The target was a ROK family protein from the FCB group.

Target sequence: MILAIDIGGTQYRLAAVDARGVIKRLVRGKTDAGAGASWMIEQIVGKGSRLCREWTFEACGIGFGGPVDFDEQRVISSTHVLGWDDLPLGEVIGDALGIPAVFDNDANLGALGELTFGAGRGCRHLVYYTISTGIGGGVILDGEIYRGANGQAGELGHVPILIDGPVCACGNRGCLEALCSGPSIARRAMEALRSGARSPRLRETLREEDEVSAKDVAEAAEMGDSLGRALMRETVDYLSLGVAAAVNAFAPDRVVVGGGVARAGRILLDPLRTAVASRVMPVHRDLVHISRATRGDRSVLLGASALARRSL

Starting minibinder sequence: MSVWEQLMEAYGIKPPDPEQARELRRILELVLRHKFDRLHGEGGSDDEFERWLRRYVEERRERYRRRR

The two are predicted to dock like this:
Amino acid sequence: MILAIDIGGTQYRLAAVDARGVIKRLVRGKTDAGAGASWMIEQIVGKGSRLCREWTFEACGIGFGGPVDFDEQRVISSTHVLGWDDLPLGEVIGDALGIPAVFDNDANLGALGELTFGAGRGCRHLVYYTISTGIGGGVILDGEIYRGANGQAGELGHVPILIDGPVCACGNRGCLEALCSGPSIARRAMEALRSGARSPRLRETLREEDEVSAKDVAEAAEMGDSLGRALMRETVDYLSLGVAAAVNAFAPDRVVVGGGVARAGRILLDPLRTAVASRVMPVHRDLVHISRATRGDRSVLLGASALARRSL
Amino acid sequence: MSVWEQLMEAYGIKPPDPEQARELRRILELVLRHKFDRLHGEGGSDDEFERWLRRYVEERRERYRRRR
Repeated sequence: MILAIDIGGTQYRLAAVDARGVIKRLVRGKTDAGAGASWMIEQIVGKGSRLCREWTFEACGIGFGGPVDFDEQRVISSTHVLGWDDLPLGEVIGDALGIPAVFDNDANLGALGELTFGAGRGCRHLVYYTISTGIGGGVILDGEIYRGANGQAGELGHVPILIDGPVCACGNRGCLEALCSGPSIARRAMEALRSGARSPRLRETLREEDEVSAKDVAEAAEMGDSLGRALMRETVDYLSLGVAAAVNAFAPDRVVVGGGVARAGRILLDPLRTAVASRVMPVHRDLVHISRATRGDRSVLLGASALARRSL
Repeated sequence: MSVWEQLMEAYGIKPPDPEQARELRRILELVLRHKFDRLHGEGGSDDEFERWLRRYVEERRERYRRRR
């Protein structure tokens, strides 16, 4: 039994996971965005200790929503939360809980989770995207997480795709994330509506909810709303630039796309496959395989369990 | 050097400013209180924890020096 932990920007989760990737127990809470790292550690240790009284864990795996020095097992930094910088998170949690702990970046573990238990099973070379409030990426080469020279490879959401594009939270312009994240889709929808674009369905949503989400855009597109369809086409066009670049660079067996925006399903993925196939080198055209993540919001937890088990 | 400064050194952490140091101290105190309670049973006195902590910090500092 492995204790798997996912430390996210909006929620955190702890799970008891068996060797086959079955989650036997799942607990969660909302992340306090204004609290420091000590608050999060308190939640994790509190809930983790209770789980340790119920289950015997061989090890603990942790997904962290930020850059990680994997070789040194330290958090590199957090731009939003006091107390994470240079923290040896695995050692800290392991000391509190009395079990060996290892951690990595959450998107890397999303990729490992899908490779081990999900849409990437049977692959040796996998490119993973998670598209939600941001865009995370992970790259698996020869069955292993590719971490690069400084441990920070696979930041696929920060590949620039548009010169003079919108400012990204990372400080650069035109990152894939700045164009294709849930908030970016929602922003374009709101800009279009405020400019007078015709959309009976999205205007009804705006009246009822005082805002429009990326989910609302995808649903409107699925129902035939012309603005919803245009916004989704634009998102696919931008996203396909990043995905085609990754296919050309890595020649993966499969591209796996997860996160809340991927819940749009075929309204996103079908045109994405077509757009990517049209943009890759001809040699890759018939080998473009793009799948939705099959472990859903559990990919990171399952990847954390796989990482811990690999470290035993 | 305070117990907490010695502990931060033993973990190989040098916080860049006092605000980061305070947050790290909160983390380490929480973590080590949990470890102490796990090893010695819940409800140990603050004096028992402090004695254990001083011993723990010296042990970790000794390991850290050996690795250097």

All structures and binding outcomes described here were computed, and none was measured experimentally.

## Variant 1: L24Q/L30I

In helix 2 of the starting binder, L24 grazed target L87, and L30 lay against target I41 and E42. The replacements were predicted to improve binding, and this variant became the template, the design on which further changes were made. Q24 hydrogen-bonded to the target backbone at G83 and D85, while I30 rested on target S38 and E42. The new hydrogen bonds plausibly helped, although neither replacement was tested alone.

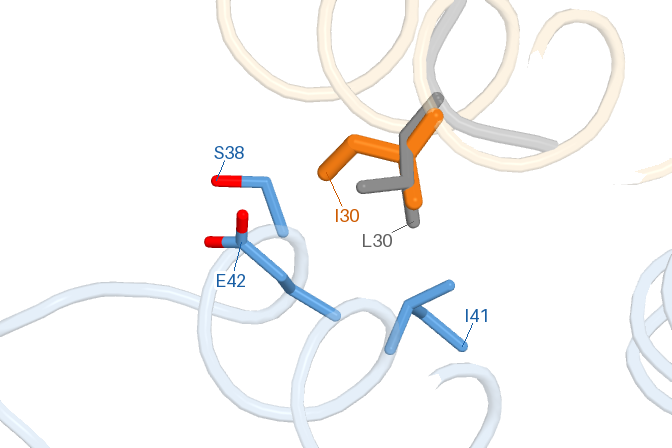
Binder L30I beside target S38, I41 and E42, with the old side chain gray, the new one orange and target residues blue. Throughout, dashed lines are the polar contacts of just the one model drawn; the description keeps to bonds found in a majority of the models.

## Variant 2: Y11H/E23Q

Binder Y11, in helix 1, touched target P88 and E91 and hydrogen-bonded to D95; binder E23 hydrogen-bonded to target A37 and S38. This pair was predicted to impair binding severely. H11 kept only a backbone hydrogen bond to target R74, whereas Q23 retained its bonds to A37 and S38. Histidine was probably too short to substitute for tyrosine, though losing the charge at position 23 may also have mattered.

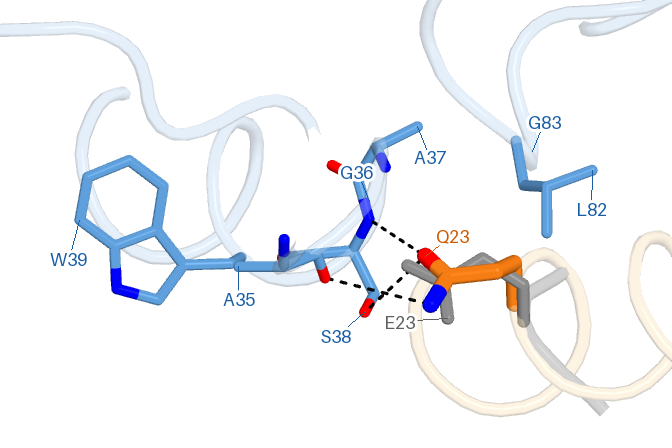
Binder E23Q with target A35, A37, S38 and L82.

## Variant 3: G12W/I27S

The binder's loop residue G12 made a backbone hydrogen bond to target R74, and binder I27 nestled among target A37, S38, I41 and L87. Predicted binding was impaired. W12 preserved the backbone bond, but S27 engaged only target S38. A small polar side chain probably left this largely hydrophobic patch poorly covered.

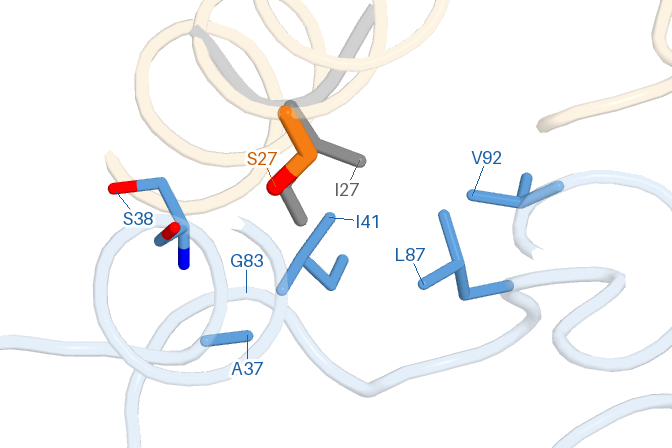
Binder I27S with target A37, S38, I41 and L87.

## Variant 4: E23Y/R38Y

Binder E23 hydrogen-bonded to target A37 and S38, and binder R38 to the target backbone at D95 and A96. The two tyrosines were predicted to impair binding. Y23 still lay against target G36, L82 and G83 but formed no hydrogen bonds, and Y38 had no stable contact. The loss of polar anchors toward both ends of helix 2 was the likely cause.

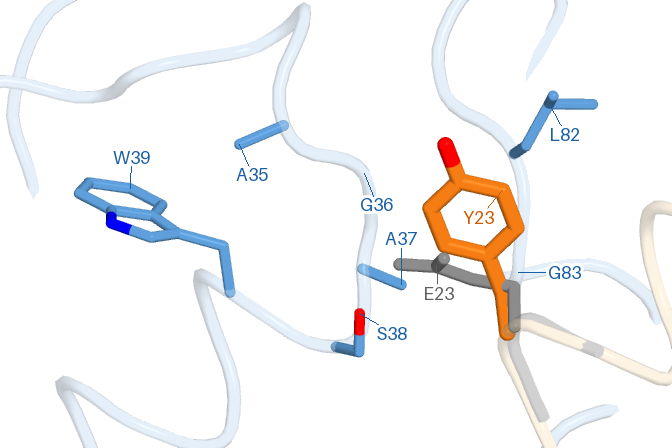
Binder E23Y with target G36, A37, S38 and L82.

## Variant 5: Y11H/R38I

In the template, Y11 contacted target P88, E91 and D95, while R38 reached target D95, A96 and L97. The replacements greatly impaired predicted binding. H11 again held only target R74, I38 touched only target L97, and binder K35 lost its salt bridge to target D95. Together, the changes appeared to dismantle much of the polar network around that aspartate.

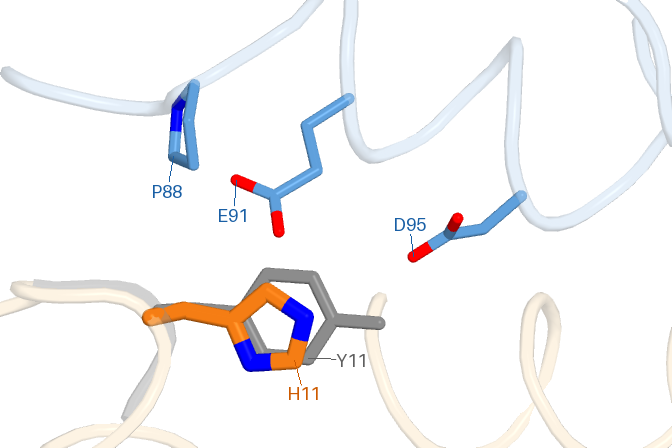
Binder Y11H with target P88, E91 and D95.

## Variant 6: E19A/I27V

Binder E19 leaned on target L82, and binder I27 on target A37, S38, I41 and L87. Predicted binding was essentially unchanged, and the template was retained. A19 and V27 kept all these contacts, suggesting that the glutamate's charge was dispensable and that a smaller branched hydrophobe sufficed at position 27.

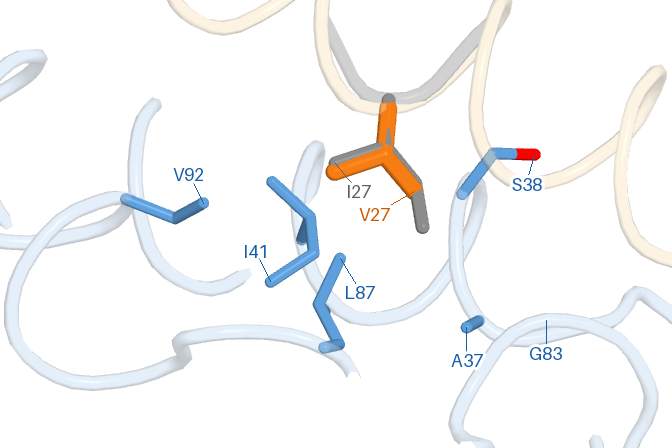
Binder I27V with target A37, S38, I41 and L87.

## Variant 7: I13L/Q20L

Binder I13 touched target P88, while binder Q20 lay against target L82 and D85 and hydrogen-bonded to the G83 backbone. The two leucines were predicted to improve binding and entered the template. L13 reached target L87 as well as P88, and L20 covered target L82 and G83. Better nonpolar contact with this target loop may have outweighed the lost hydrogen bond, but the two contributions were not separated.

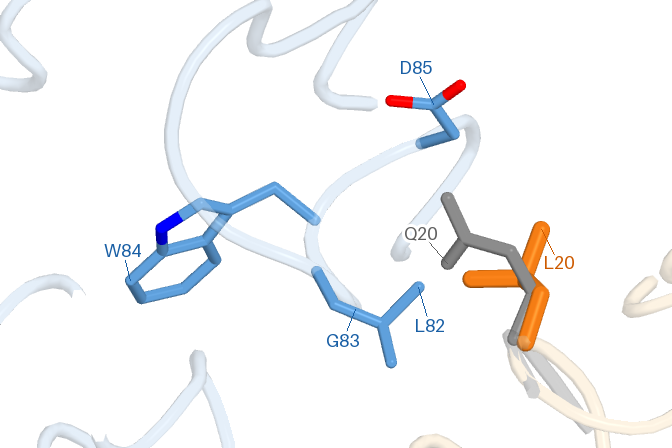
Binder Q20L with target L82, G83, W84 and D85.

## Variant 8: G12F/E19S/V31M

In the template, G12 bonded through its backbone to target R74, E19 touched target L82, and V31 sat against target V92, D95 and A96. The combination was predicted to impair binding strongly. M31 kept the valine's partners, and S19 only brushed L82. F12 settled on target D86, L87 and P88, while binder L13 left the latter two and binder Y11 lost its hydrogen bond to target D95. The phenyl ring may have displaced L13 and rearranged the binder loop, although its effect was not isolated.

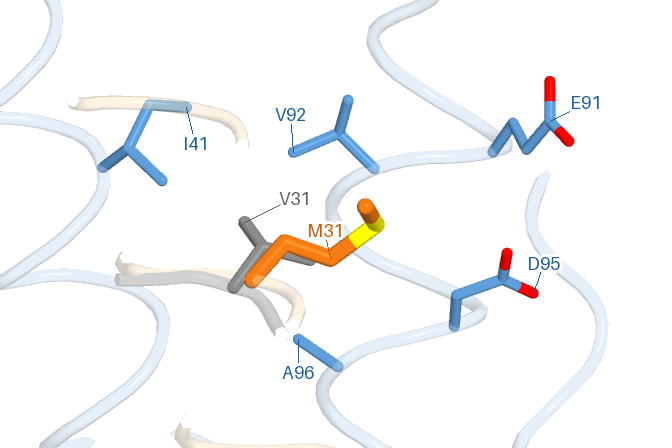
Binder V31M with target V92, D95 and A96.

## Variant 9: L13F/I27T/I30Q

Binder L13 covered target L87 and P88, binder I27 occupied the patch around target I41, and binder I30 met target S38 and E42. Predicted binding was severely impaired. The binder could not be placed reliably, so no new contacts could be assigned. Added bulk in the loop and a more polar face on helix 2 were both possible causes.

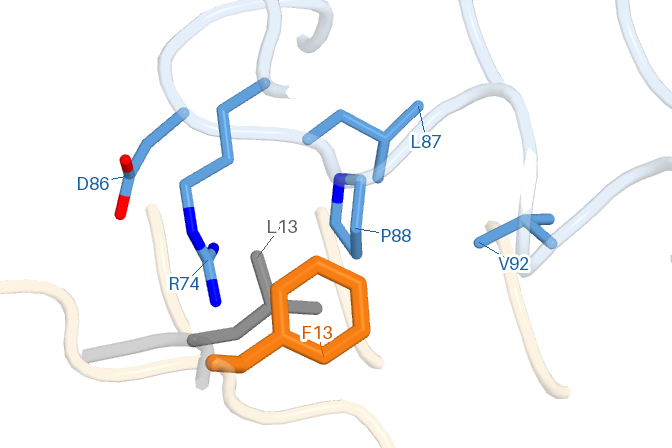
Binder L13F with target R74, L87 and P88.

## Variant 10: L13F/I27D

Binder L13 and I27 both touched target L87, with I27 also reaching target A37, S38 and I41. These replacements were also predicted to impair binding greatly, and the binding geometry was again uncertain. Burying a carboxylate in a hydrophobic patch would be costly, but L13F, shared with variant 9, could equally have been responsible.

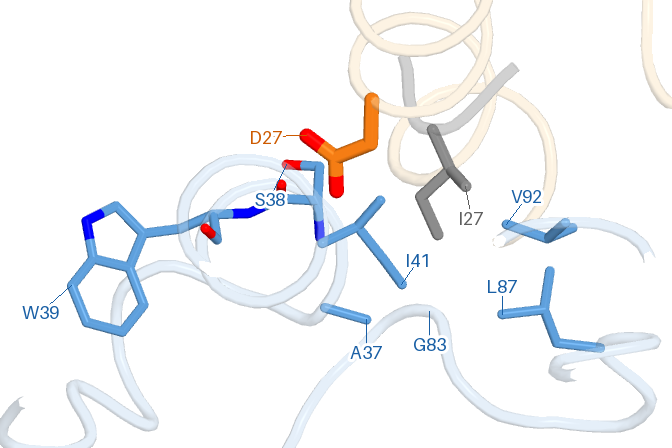
Binder I27D, with the variant superimposed on the template's pose, near target A37, I41 and L87.

## Variant 11: Y11F/E19Q/K35H

Binder Y11 lay against target P88, E91 and V92 and hydrogen-bonded to D95. Binder K35 formed a salt bridge with that same aspartate, and binder E19 touched target L82. The variant was predicted to impair binding. The F11 ring contacted only P88, H35 traded the salt bridge for a bond to the D95 backbone, and Q19 scarcely reached L82. Removing both the hydroxyl and the positive charge probably left the target carboxylate less well paired.

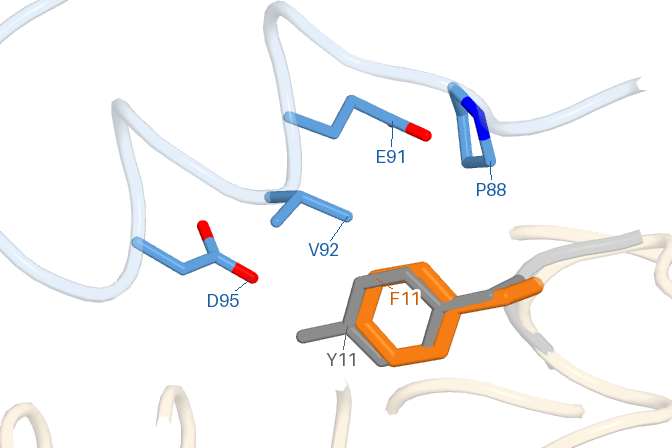
Binder Y11F with target P88, E91, V92 and D95.

## Variant 12: E19A/H34A/Y64N

Binder E19 and H34 touched target L82 and V45, respectively, whereas binder Y64, in helix 3, had no persistent contact. The replacements were predicted to improve binding, and all three were carried into the template. A34 sat against target A96, A19 skimmed L82, and N64 remained unengaged. Alanine at position 34 may have fitted more easily against the target helix, but the contacts did not clearly explain the gain.

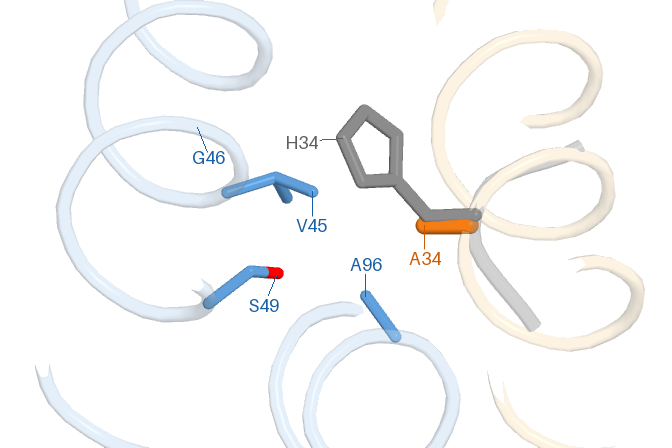
Binder H34A with target V45, S49 and A96.

## Variant 13: E23Y/Y56K

Binder E23 hydrogen-bonded to target A37 and S38, and binder Y56, in helix 3, to target D95. A large impairment of binding was predicted. Y23 made none of the glutamate's hydrogen bonds, and K56 found no lasting partner. Binder L20 also lost target L82, and binder Q24 its bond to target G83, suggesting that the disturbance spread along helix 2.

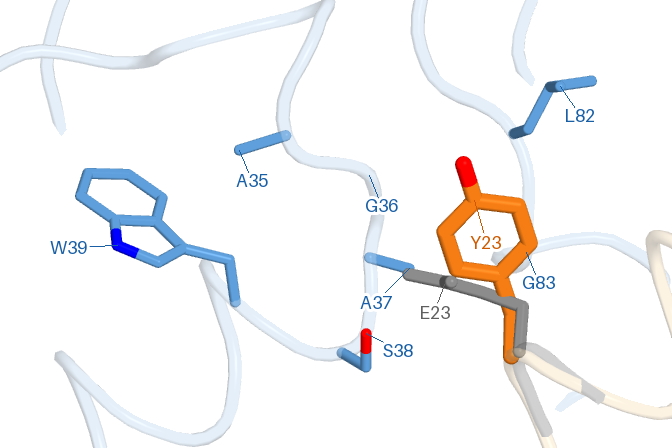
Binder E23Y with target A37, S38, L82 and G83.

## Variant 14: I27V/R51A

Binder I27 contacted target A37, S38, I41 and L87, while binder R51 had no regular partner on the target. The pair left predicted binding about the same and was not adopted. V27 again reproduced the isoleucine's contacts and A51 added none, which probably accounted for the neutral result.

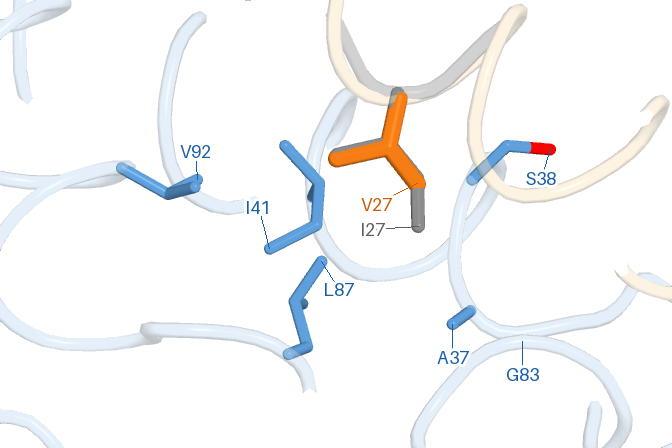
Binder I27V among target A37, S38, I41 and L87.

## Variant 15: I27V/V31A

Binder I27 filled the patch around target I41, and binder V31, one turn along, met target V92, D95 and A96. No appreciable change in binding was predicted, and the template stood. V27 kept its contacts, but A31 only grazed V92 and A96. Either close packing at position 31 mattered little, or a new contact between binder I30 and target I41 compensated.

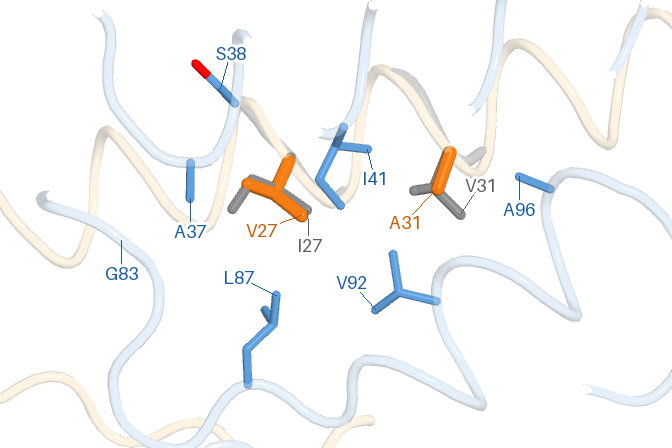
Binder I27V/V31A with target I41, L87, V92 and A96.

## Variant 16: W4D/V31A

Binder W4, in helix 1, made no consistent target contact, and binder V31 rested on target V92, D95 and A96. Predicted binding remained similar, so the template was kept. D4 stayed unengaged, A31 touched V92, and binder K35 lost its salt bridge to D95. That bridge thus appeared dispensable when the aspartate's other hydrogen-bonding partners remained.

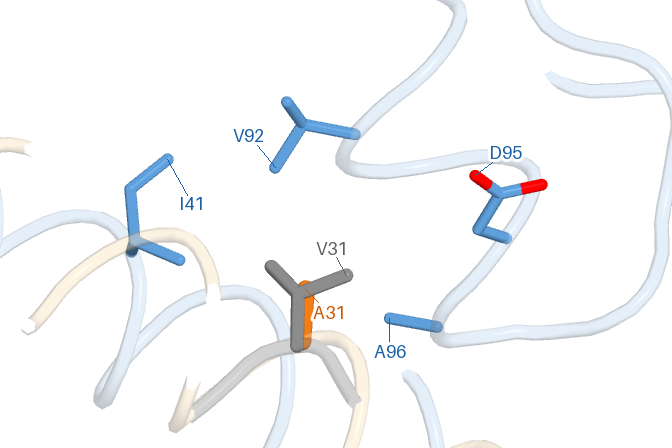
Binder V31A with target V92, D95 and A96.

## Variant 17: Y11K/E23S

Binder Y11 engaged target R74, P88, E91, V92 and D95, while binder E23 spanned target G36–S38, L82 and G83. The replacements were predicted to impair binding sharply. K11 formed salt bridges with E91 and D95 but lost the tyrosine's other contacts, and S23 hardly reached the target. The new charge pairs apparently could not offset the combined loss of aromatic packing and hydrogen bonds.

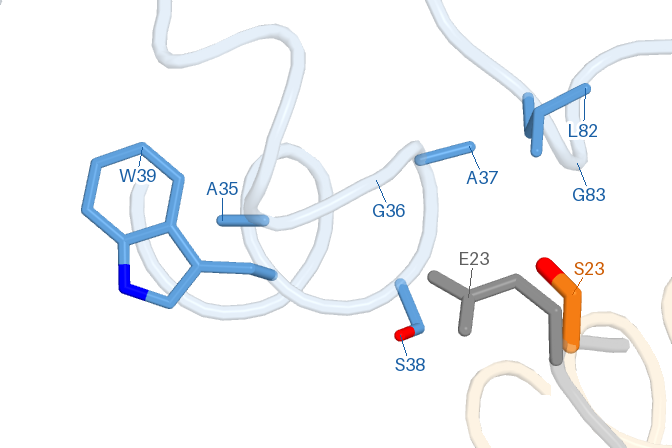
Binder E23S with target A37, S38, L82 and G83.

## Final design and interface preferences

Variant 12 was the best design overall. It carried I13L/E19A/Q20L/L24Q/L30I/H34A/Y64N, which together were predicted to improve binding greatly over the starting design, and its interface was modelled with confidence.

Final sequence: MSVWEQLMEAYGLKPPDPALAREQRRILEIVLRAKFDRLHGEGGSDDEFERWLRRYVEERRERNRRRR

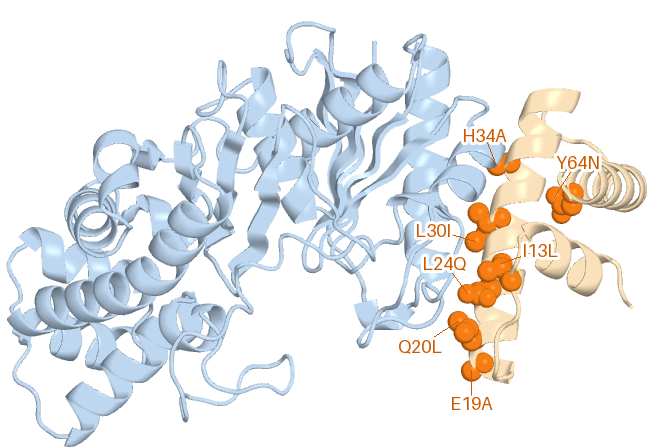
The final complex, with the target pale blue, the binder pale orange and side chains that differ from the start shown as orange spheres.

The predictions favored a hydrophobic center flanked by polar anchors. At the center, binder position 27 suited isoleucine or valine against target I41 and L87. On one side, binder E23 hydrogen-bonded to target A37 and S38, where a carboxylate plausibly complemented the start of a helix, and binder Q24 bonded to the target loop backbone. On the other, binder Y11 supplied both a ring for packing and a hydroxyl for target D95, which binder K35, R38, Y56 and R60 also engaged. Leucines at binder positions 13 and 20, isoleucine at 30 and alanine at 34 belonged to favorable combinations, while positions 19 and 31 tolerated alanine.

With the caveat that every replacement was made alongside others, the predictions disfavored bulky aromatics at binder positions 12 and 13, polar or charged residues at 27, replacement of Y11 or E23, and removal of the hydrogen bonds made by R38 and Y56.